# Substitutions in an antibody Fv against PilM

The starting design is an antibody Fv that sits against the pilus assembly protein PilM from Acetobacteraceae, mainly through its heavy-chain loops. All structures and binding changes here are computed, not measured in a laboratory.

Target: MEYSKKINFQPVKVNSKTVSSITVTLPTAVQFAKFVEAGKNKSDMDAMFELVSECSGETPLTIKNLWFFVVQDAFSFLTQAPGTSSEKATKTSSETGES

Starting design: VH: QVQLVQSGAEVKKPGSSVKVSCKASGGSLRYQQVGWVRQAPGQGLEWVGSVMMMFSLANYARKFQGRVTITADKSSNIAYMELTSLRFEDTAVYYCAREVQPFTFQQQQQSGSTMDVWGQGTTVTVSS VL: QSALTQPPSASGSPGQSVTISCTGTYNDVDRYNSVSWYQQHAGKVPKLMIFEDSKRPSGVPDRFSGSKSGNTASLTVSGLQAEDEADYYCSSYISETLTLVFGGGTKLTVL

Predicted structure:
């Protein structure tokens, strides 16, 4: 899948299911807008869990039970700044316009 | 393009503390990480630690654990690094840098963080 | 934890190619931990040259290339020019500990 990242990790068990990888895809504009709005009325941590959940197709329960480095790695990928890319045509999800 | 501007040079005595600031202009660091790297005179680059700006959550190199505190003020676009109990060997240039995970058209399978924008450096001199 | 090992120096004549190695332990340099390369001219700030083992940022000449095999990453500078004389550092990100590590640096001299 284009504009995605597969993250592998030592397995964790969630509701009798074993999870050893997740795949995140860059957020759509609507998904990112939802994330920004969630930060206004939820904790930043909960907003992050929801963004990772939306962009991975995993339930929030699954995301909350992953190793934290996995969630952090996923979030860092999902919130990439514009202007850092290879020479090939590369799209990023922009941060909302704070300088 | 984002620019990182650091606070000015400092001269400190052994046993004291120093706090260096790193302010971004031309763009926001709110959702990104800022890393701190030092370079002693004539020596190589050494990672000190990094902070997730949004949460002010930091990770430190083991060598500095217990003496360094890295924080963030995401609303002002400033990261801080404070190093305590200074020693002569802490004399160095301290850089901040923006950490990013670039993406491509192909699915990424490597975890990575790279420093694409660097501050000008802050010279910290520890002397009696 | 092991440091990334680079040769302390490397040299070549204008127009030649030079390869700088960066060797770590299994967990420092492997297929799941990306390697970056930085160039630092004397008295200047470091500049990112290679990320994710082999990719170039915009504005970095294509004569700079990177690769990784096993526990060793390599930076190759082809068509050496005088301005390539600088210190070069590799770095690796260790995701399980959320830490970065730098190699000791290689001073590249253009003869």
């Amino acid at each position: 899948m284009e504009y995605s990242k597969k993250i592998n990790f030592q397995p964790v068990k969630v509701n009798s299911k074993t999870v050893s990888s997740i795949t995140v895809t860059l957020p759509t504009a609507v998904q990112f807008a939802k994330f920004v709005e969630a930060g206004k009325n939820k904790s930043d941590m909960d907003a992050m869990f929801e963004l990772v959940s939306e962009c991975s197709g995993e339930t929030p329960l699954t995301i909350k039970n992953l190793w934290f480095f996995v969630v952090q790695d996923a979030f860092s990928f999902l919130t990439q700044a514009p202007g850092t890319s290879s020479e090939k045509a590369t799209k990023t999800s922009s941060e909302t316009g704070e300088s | 393009q984002v620019q990182l501007v650091q606070s000015g040079a400092e001269v400190k005595k052994p046993g004291s503390s120093v706090k260096v600031s790193c302010k971004a202009s031309g763009g926001s660091l709110r959702y990104q990480q800022v890393g701190w790297v030092r370079q002693a005179p004539g020596q190589g680059l050494e990672w000190v630690g990094s902070v997730m700006m949004m949460f002010s959550l930091a990770n430190y190199a083991r060598k500095f654990q217990g003496r360094v505190t890295i924080t963030a003020d995401k609303s002002s676009n400033i990261a801080y690094m404070e190093l305590t109990s200074l020693r002569f060997e802490d004399t160095a240039v301290y850089y901040c840098a923006r950490e990013v995970q670039p993406f491509t058209f192909q699915q990424q399978q490597q975890s990575g963080s790279t420093m694409d924008v660097w501050g000008q450096g802050t010279t910290v001199t520890v002397s009696s | 934890q092991s440091a990334l090992t680079q040769p302390p120096s490397a040299s070549g004549s204008p127009g030649q190619s030079v390869t700088i190695s960066c060797t770590g332990t299994y967990n420092d340099v492997d297929r799941y931990n990306s390697v970056s390369w930085y160039q630092q001219h004397a008295g200047k700030v470091p500049k990112l040259m290679i990320f994710e083992d082999s990719k170039r940022p915009s504005g970095v000449p294509d004569r700079f290339s990177g690769s990784k095999s096993g526990n060793t990453a390599s930076l190759t500078v082809s068509g050496l020019q005088a301005e390539d004389e600088a210190d070069y550092y590799c770095s690796s990100y260790i995701s399980e500990t959320l830490t970065l590590v730098f190699g000791g640096g290689t001073k590249l001299t253009v003869l």

Binder residues are marked heavy or light and numbered sequentially along each chain; unmarked residues are PilM's. CDR-H1 and CDR-H2 cover a largely hydrophobic helical surface around Phe35, Met48 and Phe75. CDR-H3 reaches Tyr3, Lys5 and Asp73, while CDR-L3 rests on Phe69. The baseline is the best design so far.

## 1. Heavy 55 and 57, light 56

Is binding worse with serine in place of heavy Phe55, glutamate in place of heavy Leu57 and phenylalanine in place of light Arg56? Heavy Phe55 lies against Asp44, Met45 and Met48, heavy Leu57 grazes Met45 and Phe68, and light Arg56 has no lasting partner.

Yes, predicted binding is far worse. No reliable pose emerges, possibly because CDR-H2 loses hydrophobic surface.

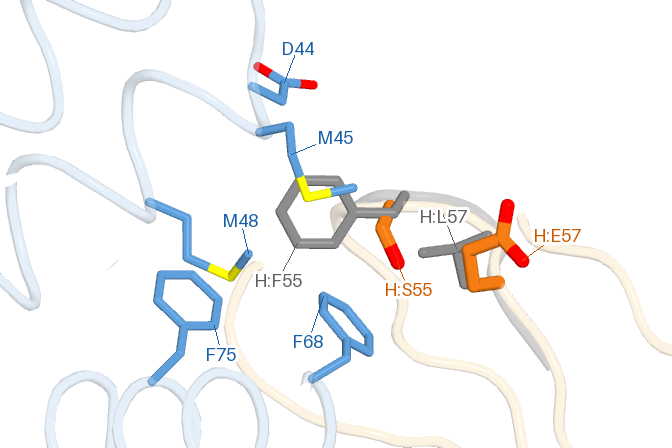
Heavy Phe55 to serine and Leu57 to glutamate, overlaid on the earlier pose near target Met45, Met48 and Phe68, with old side chains gray, new ones orange and target residues blue. Dashes in these pictures mark polar contacts in a single prediction; a bond that most other predictions lack is treated as absent in the text.

## 2. Heavy 54, 59 and 104

Is it harmful or helpful to put asparagine in place of heavy Met54, serine in place of heavy Asn59 and leucine in place of heavy Thr104? The methionine contacts Phe35, Asp44 and Phe75; the others only brush PilM.

Very harmful, by prediction. The pose becomes uncertain, and polar asparagine may suit those phenylalanines poorly.

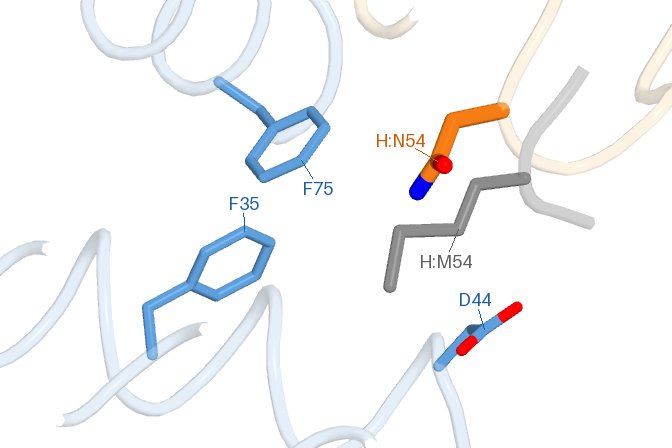
Heavy Met54 to asparagine, with target Phe35, Asp44 and Phe75.

## 3. Heavy 103

Would isoleucine in place of heavy Phe103, which touches Tyr3, Leu26, Phe77 and Gln80, strengthen the grip?

No, modelled binding stays roughly level, and the baseline stands. Isoleucine keeps the Leu26 and Gln80 contacts, which may be enough.

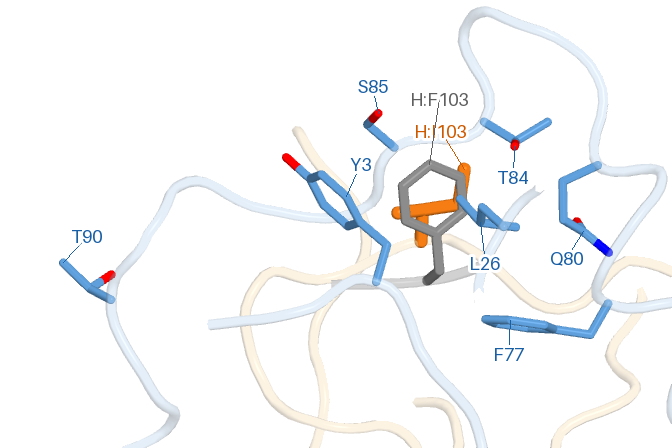
Heavy Phe103 to isoleucine, with target Tyr3, Leu26, Phe77 and Gln80.

## 4. Light 95

Is proline in place of light Ser95, which grazes Phe69, an improvement?

No, it is a predicted step backward, with no dependable pose. Proline's rigid backbone may distort CDR-L3.

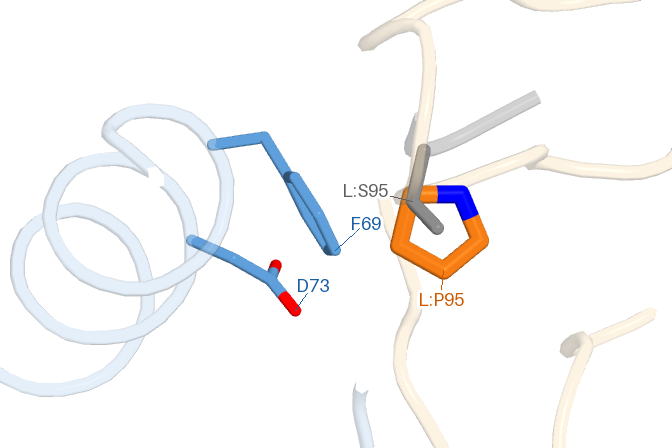
Light Ser95 to proline, with target Phe69 and Asp73.

## 5. Heavy 106 and 108, light 98

Is binding worse with glutamate in place of heavy Gln106, proline in place of heavy Gln108 and glutamine in place of light Leu98? Heavy Gln106 has no regular partner, heavy Gln108 forms backbone hydrogen bonds with Ser4 and Lys6, and the leucine touches Phe69 and Gln72.

No, predicted binding is better, and this becomes the baseline. The pose shifts and proline loses the backbone bonds, but light Gln98 adds a hydrogen bond to Asp73 and light Glu52 forms a salt bridge with Lys5. These gains may outweigh the loss.

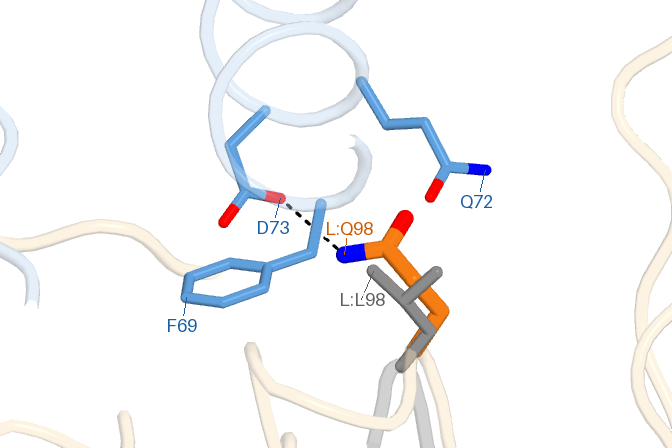
Light Leu98 to glutamine, with target Phe69, Gln72 and Asp73.

## 6. Heavy 111

Is threonine in place of heavy Ser111, which skims Lys5, Ile7 and Asp73, harmful or helpful?

Helpful in the model, so it is kept. Threonine settles against Asp73, its extra methyl probably filling space while the hydroxyl remains available.

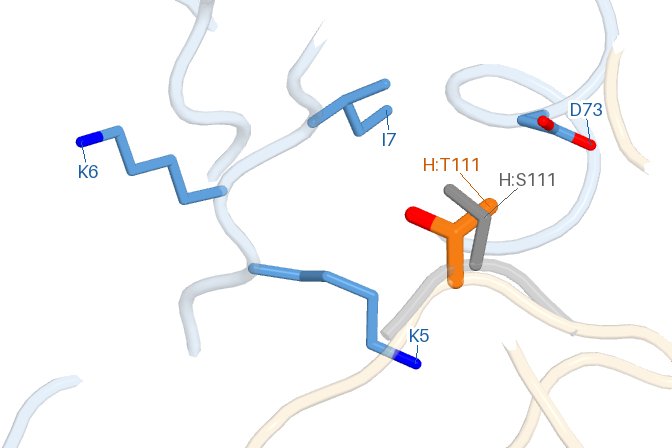
Heavy Ser111 to threonine, with target Lys5, Ile7 and Asp73.

## 7. Heavy 54 and 109, light 95

Would phenylalanine in place of heavy Met54, histidine in place of heavy Gln109 and leucine in place of light Ser95 tighten the grip? The methionine meets Phe35, Asp44 and Phe75, the glutamine brushes Ser4 and Lys5, and the serine now hydrogen-bonds to Asp73.

No, the predicted grip weakens greatly. Phenylalanine keeps methionine's partners and leucine trades the hydrogen bond for packing, but the pose shifts and CDR-H3 loses bonds to Gln80 and Lys5. The rigid ring may fit less well than flexible methionine.

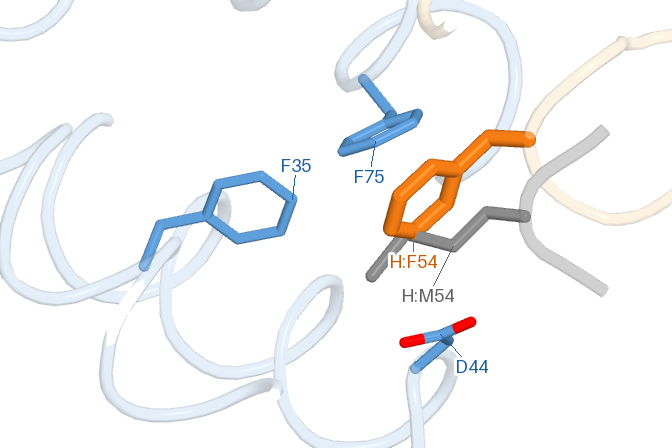
Heavy Met54 to phenylalanine, with target Phe35, Asp44 and Phe75.

## 8. Heavy 55 and 105, light 98

Is it an improvement to put leucine in place of heavy Phe55, proline in place of heavy Phe105 and methionine in place of light Gln98? Heavy Phe55 covers Asp44, Met45 and Met48, heavy Phe105 touches Met1, Tyr3, Thr92 and Ser93, and the glutamine bonds to Asp73.

No, it is a large computed setback. In a shifted pose, leucine keeps the same partners, proline merely grazes Glu2, and methionine lacks the Asp73 bond. Either loss could matter.

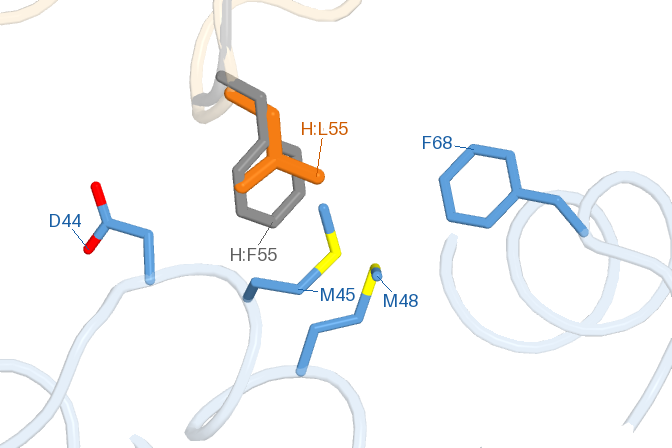
Heavy Phe55 to leucine, with target Asp44, Met45 and Met48.

## 9. Heavy 104 and 105, light 93

Is binding worse with serine in place of heavy Thr104, tyrosine in place of heavy Phe105 and tryptophan in place of light Tyr93? The threonine touches Lys88 and Ala89, the phenylalanine's partners include Met1 and Tyr3, and light Tyr93 hydrogen-bonds to Asp73.

Yes, it is predicted to be worse. The pose moves, and both light Trp93 and heavy Gln101 lack the earlier bonds to Asp73, plausibly leaving that carboxylate less well satisfied.

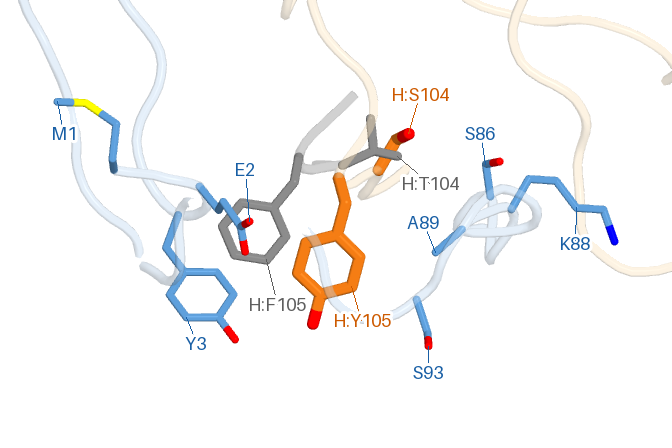
Heavy Phe105 to tyrosine and Thr104 to serine, with target Glu2, Tyr3, Lys88 and Ala89.

## 10. Heavy 55 and 109, light 95

Is it harmful or helpful to combine leucine in place of heavy Phe55, histidine in place of heavy Gln109 and leucine in place of light Ser95? The old residues respectively cover the Met45 patch, brush Ser4 and Lys5, and bond to Asp73.

Helpful, the prediction says, and all three are carried forward. The pose shifts: heavy Leu55 holds the patch, light Leu95 lies against Phe69 and Asp73, and heavy His109 contacts Lys5 and Phe77 while bonding to Glu2's backbone. Variant 7 differs only at heavy 54 and 55, suggesting that methionine and leucine fit there better than two phenylalanines.

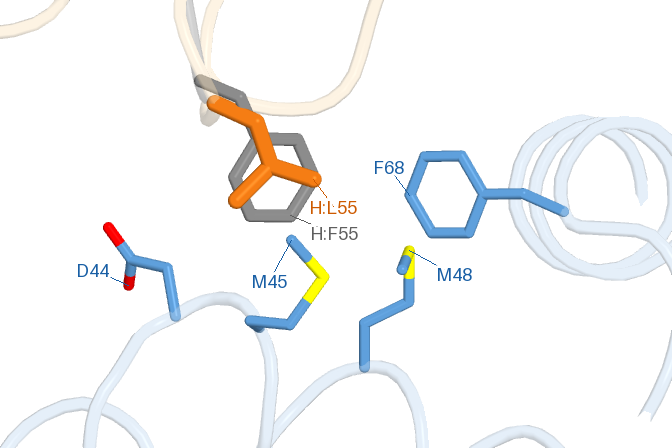
Heavy Phe55 to leucine, with target Asp44, Met45, Met48 and Phe68.

## 11. Heavy 103 and 104, light 96

Would lysine in place of heavy Phe103, tyrosine in place of heavy Thr104 and leucine in place of light Glu96 strengthen the grip? The old residues touch Leu26, Ser86 (faintly) and Phe69, respectively.

No, the modelled grip is far weaker, with no trustworthy pose. A charge beside hydrophobic Leu26 is one possible cause.

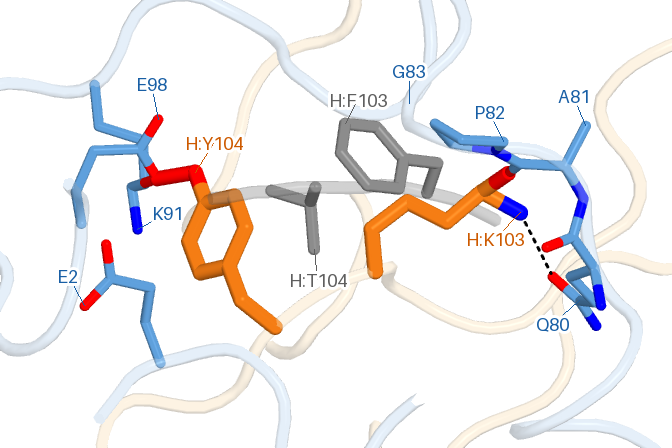
Heavy Phe103 to lysine and Thr104 to tyrosine, with target Gln80, Ala81 and Pro82.

## 12. Heavy 102, 111 and 116

Does the baseline improve with lysine in place of heavy Pro102 and serine in place of both heavy Thr111 and heavy Asp116? The proline rests on Thr84, the aspartate hydrogen-bonds to it, and heavy Thr111 bonds to Lys5 and Asp73.

No, this is a large predicted step backward. The pose is unresolved, perhaps because CDR-H3 loses several supports at once.

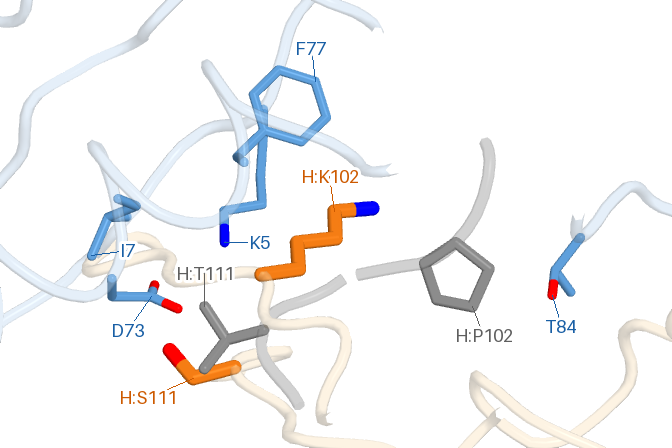
Heavy Thr111 to serine and Pro102 to lysine, overlaid on the earlier pose near target Lys5, Asp73 and Thr84.

## 13. Heavy 105

Is binding worse with leucine in place of heavy Phe105, which now touches Tyr3 and Ala89?

No, predicted binding is about the same, and the baseline stays. Leucine still reaches Tyr3, so a ring seems unnecessary.

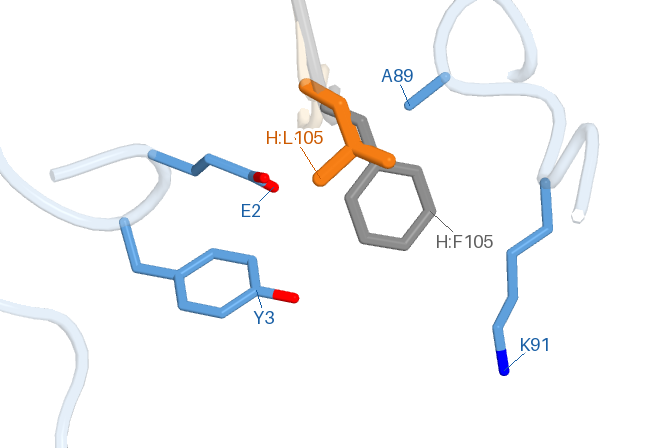
Heavy Phe105 to leucine, with target Tyr3 and Ala89.

## 14. Heavy 103 and 105, light 31

Is it harmful or helpful to put isoleucine in place of heavy Phe103 and glutamate in place of both heavy Phe105 and light Arg31? The first touches Leu26, the second Tyr3 and Ala89, and the third nothing consistently.

Harmful, as computed. Isoleucine meets Tyr3, Leu26 and Gln80, but neither glutamate engages PilM. Lost packing at heavy 105 may contribute.

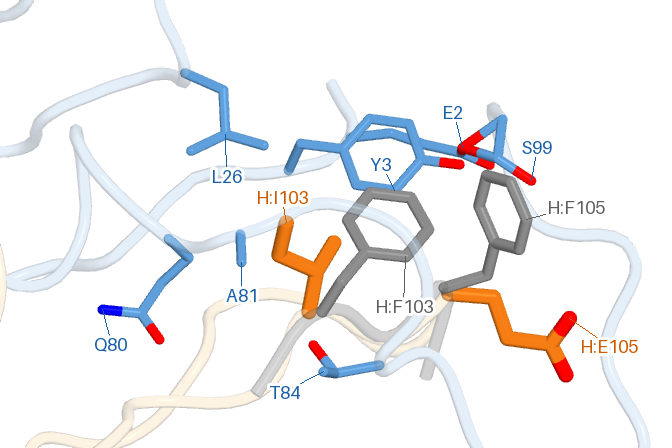
Heavy Phe103 to isoleucine and Phe105 to glutamate, with target Tyr3, Leu26 and Gln80.

## 15. Heavy 52 and 105, light 56

Would glutamine in place of heavy Met52, tryptophan in place of heavy Phe105 and asparagine in place of light Arg56 firm up the grip? The methionine contacts Gln72 and Phe75, the phenylalanine Tyr3 and Ala89, and the arginine pairs backbones with Glu87.

No, the expected grip weakens. Tryptophan reaches Met1 and Tyr3, but glutamine only skims Phe75 and asparagine releases Glu87, losses that may explain the decline.

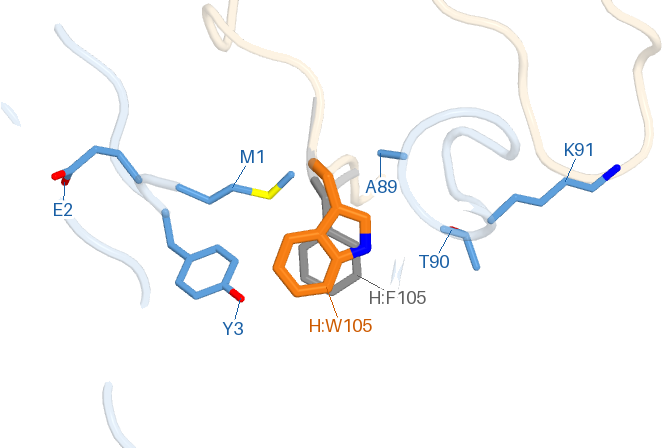
Heavy Phe105 to tryptophan, with target Met1, Tyr3 and Ala89.

## 16. Light 31

Is glutamate in place of light Arg31, which has no stable contact with PilM, an improvement by itself?

No, it is a large predicted setback. Glutamate also stays unengaged, yet the pose shifts and CDR-H3 loses contacts with Ala81, Ser86 and Ala89. Local contacts explain neither this nor the milder decline of variant 14.

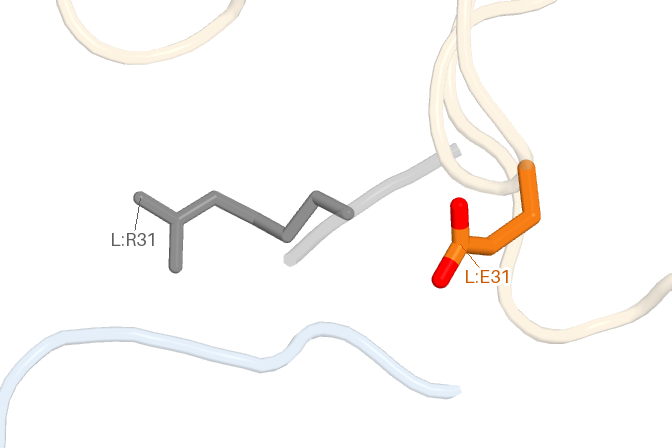
Light Arg31 to glutamate, with the old binder overlaid on the new pose and no target residue close enough to draw.

## What does PilM want from a binder?

Variant 10 is the best design, predicted to bind far better than the start. It carries heavy Leu55, Glu106, Pro108, His109 and Thr111, plus light Leu95 and Gln98.

Final design: VH: QVQLVQSGAEVKKPGSSVKVSCKASGGSLRYQQVGWVRQAPGQGLEWVGSVMMMLSLANYARKFQGRVTITADKSSNIAYMELTSLRFEDTAVYYCAREVQPFTFEQPHQTGSTMDVWGQGTTVTVSS VL: QSALTQPPSASGSPGQSVTISCTGTYNDVDRYNSVSWYQQHAGKVPKLMIFEDSKRPSGVPDRFSGSKSGNTASLTVSGLQAEDEADYYCSSYILETQTLVFGGGTKLTVL

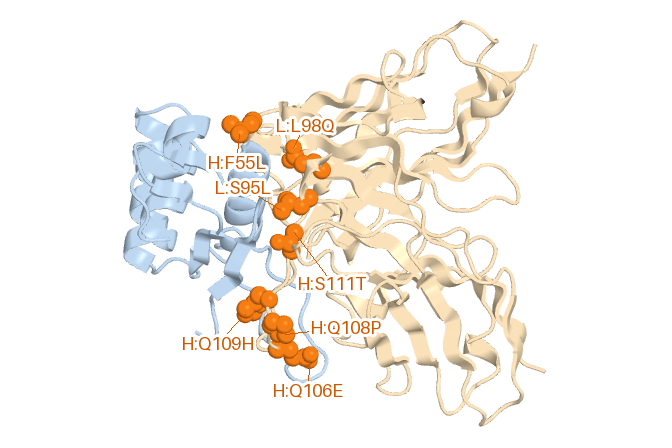
The final complex, with the target pale blue, the binder pale orange and side chains that differ from the start as orange spheres.

The predictions favor hydrophobic cover over the helices: heavy Tyr31, flexible methionines at heavy 52 and 54, and leucines at heavy 55 and 57. Around Lys5, Gln72 and Asp73 they favor hydrogen-bonding side chains, namely heavy Gln101, heavy Thr111 and light Gln98, with heavy His109 and light Leu95 packed alongside. Only the threonine's benefit is shown in isolation. Heavy 103 and 105 appear to need hydrophobic side chains facing Leu26 and Tyr3, though not necessarily aromatic ones.

The predictions disfavor proline at light 95 and glutamate at light 31. Less certainly, since the evidence comes from combined substitutions, they disfavor polar residues on the hydrophobic face of CDR-H2, phenylalanines at both heavy 54 and 55, and charges at heavy 102, 103 or 105.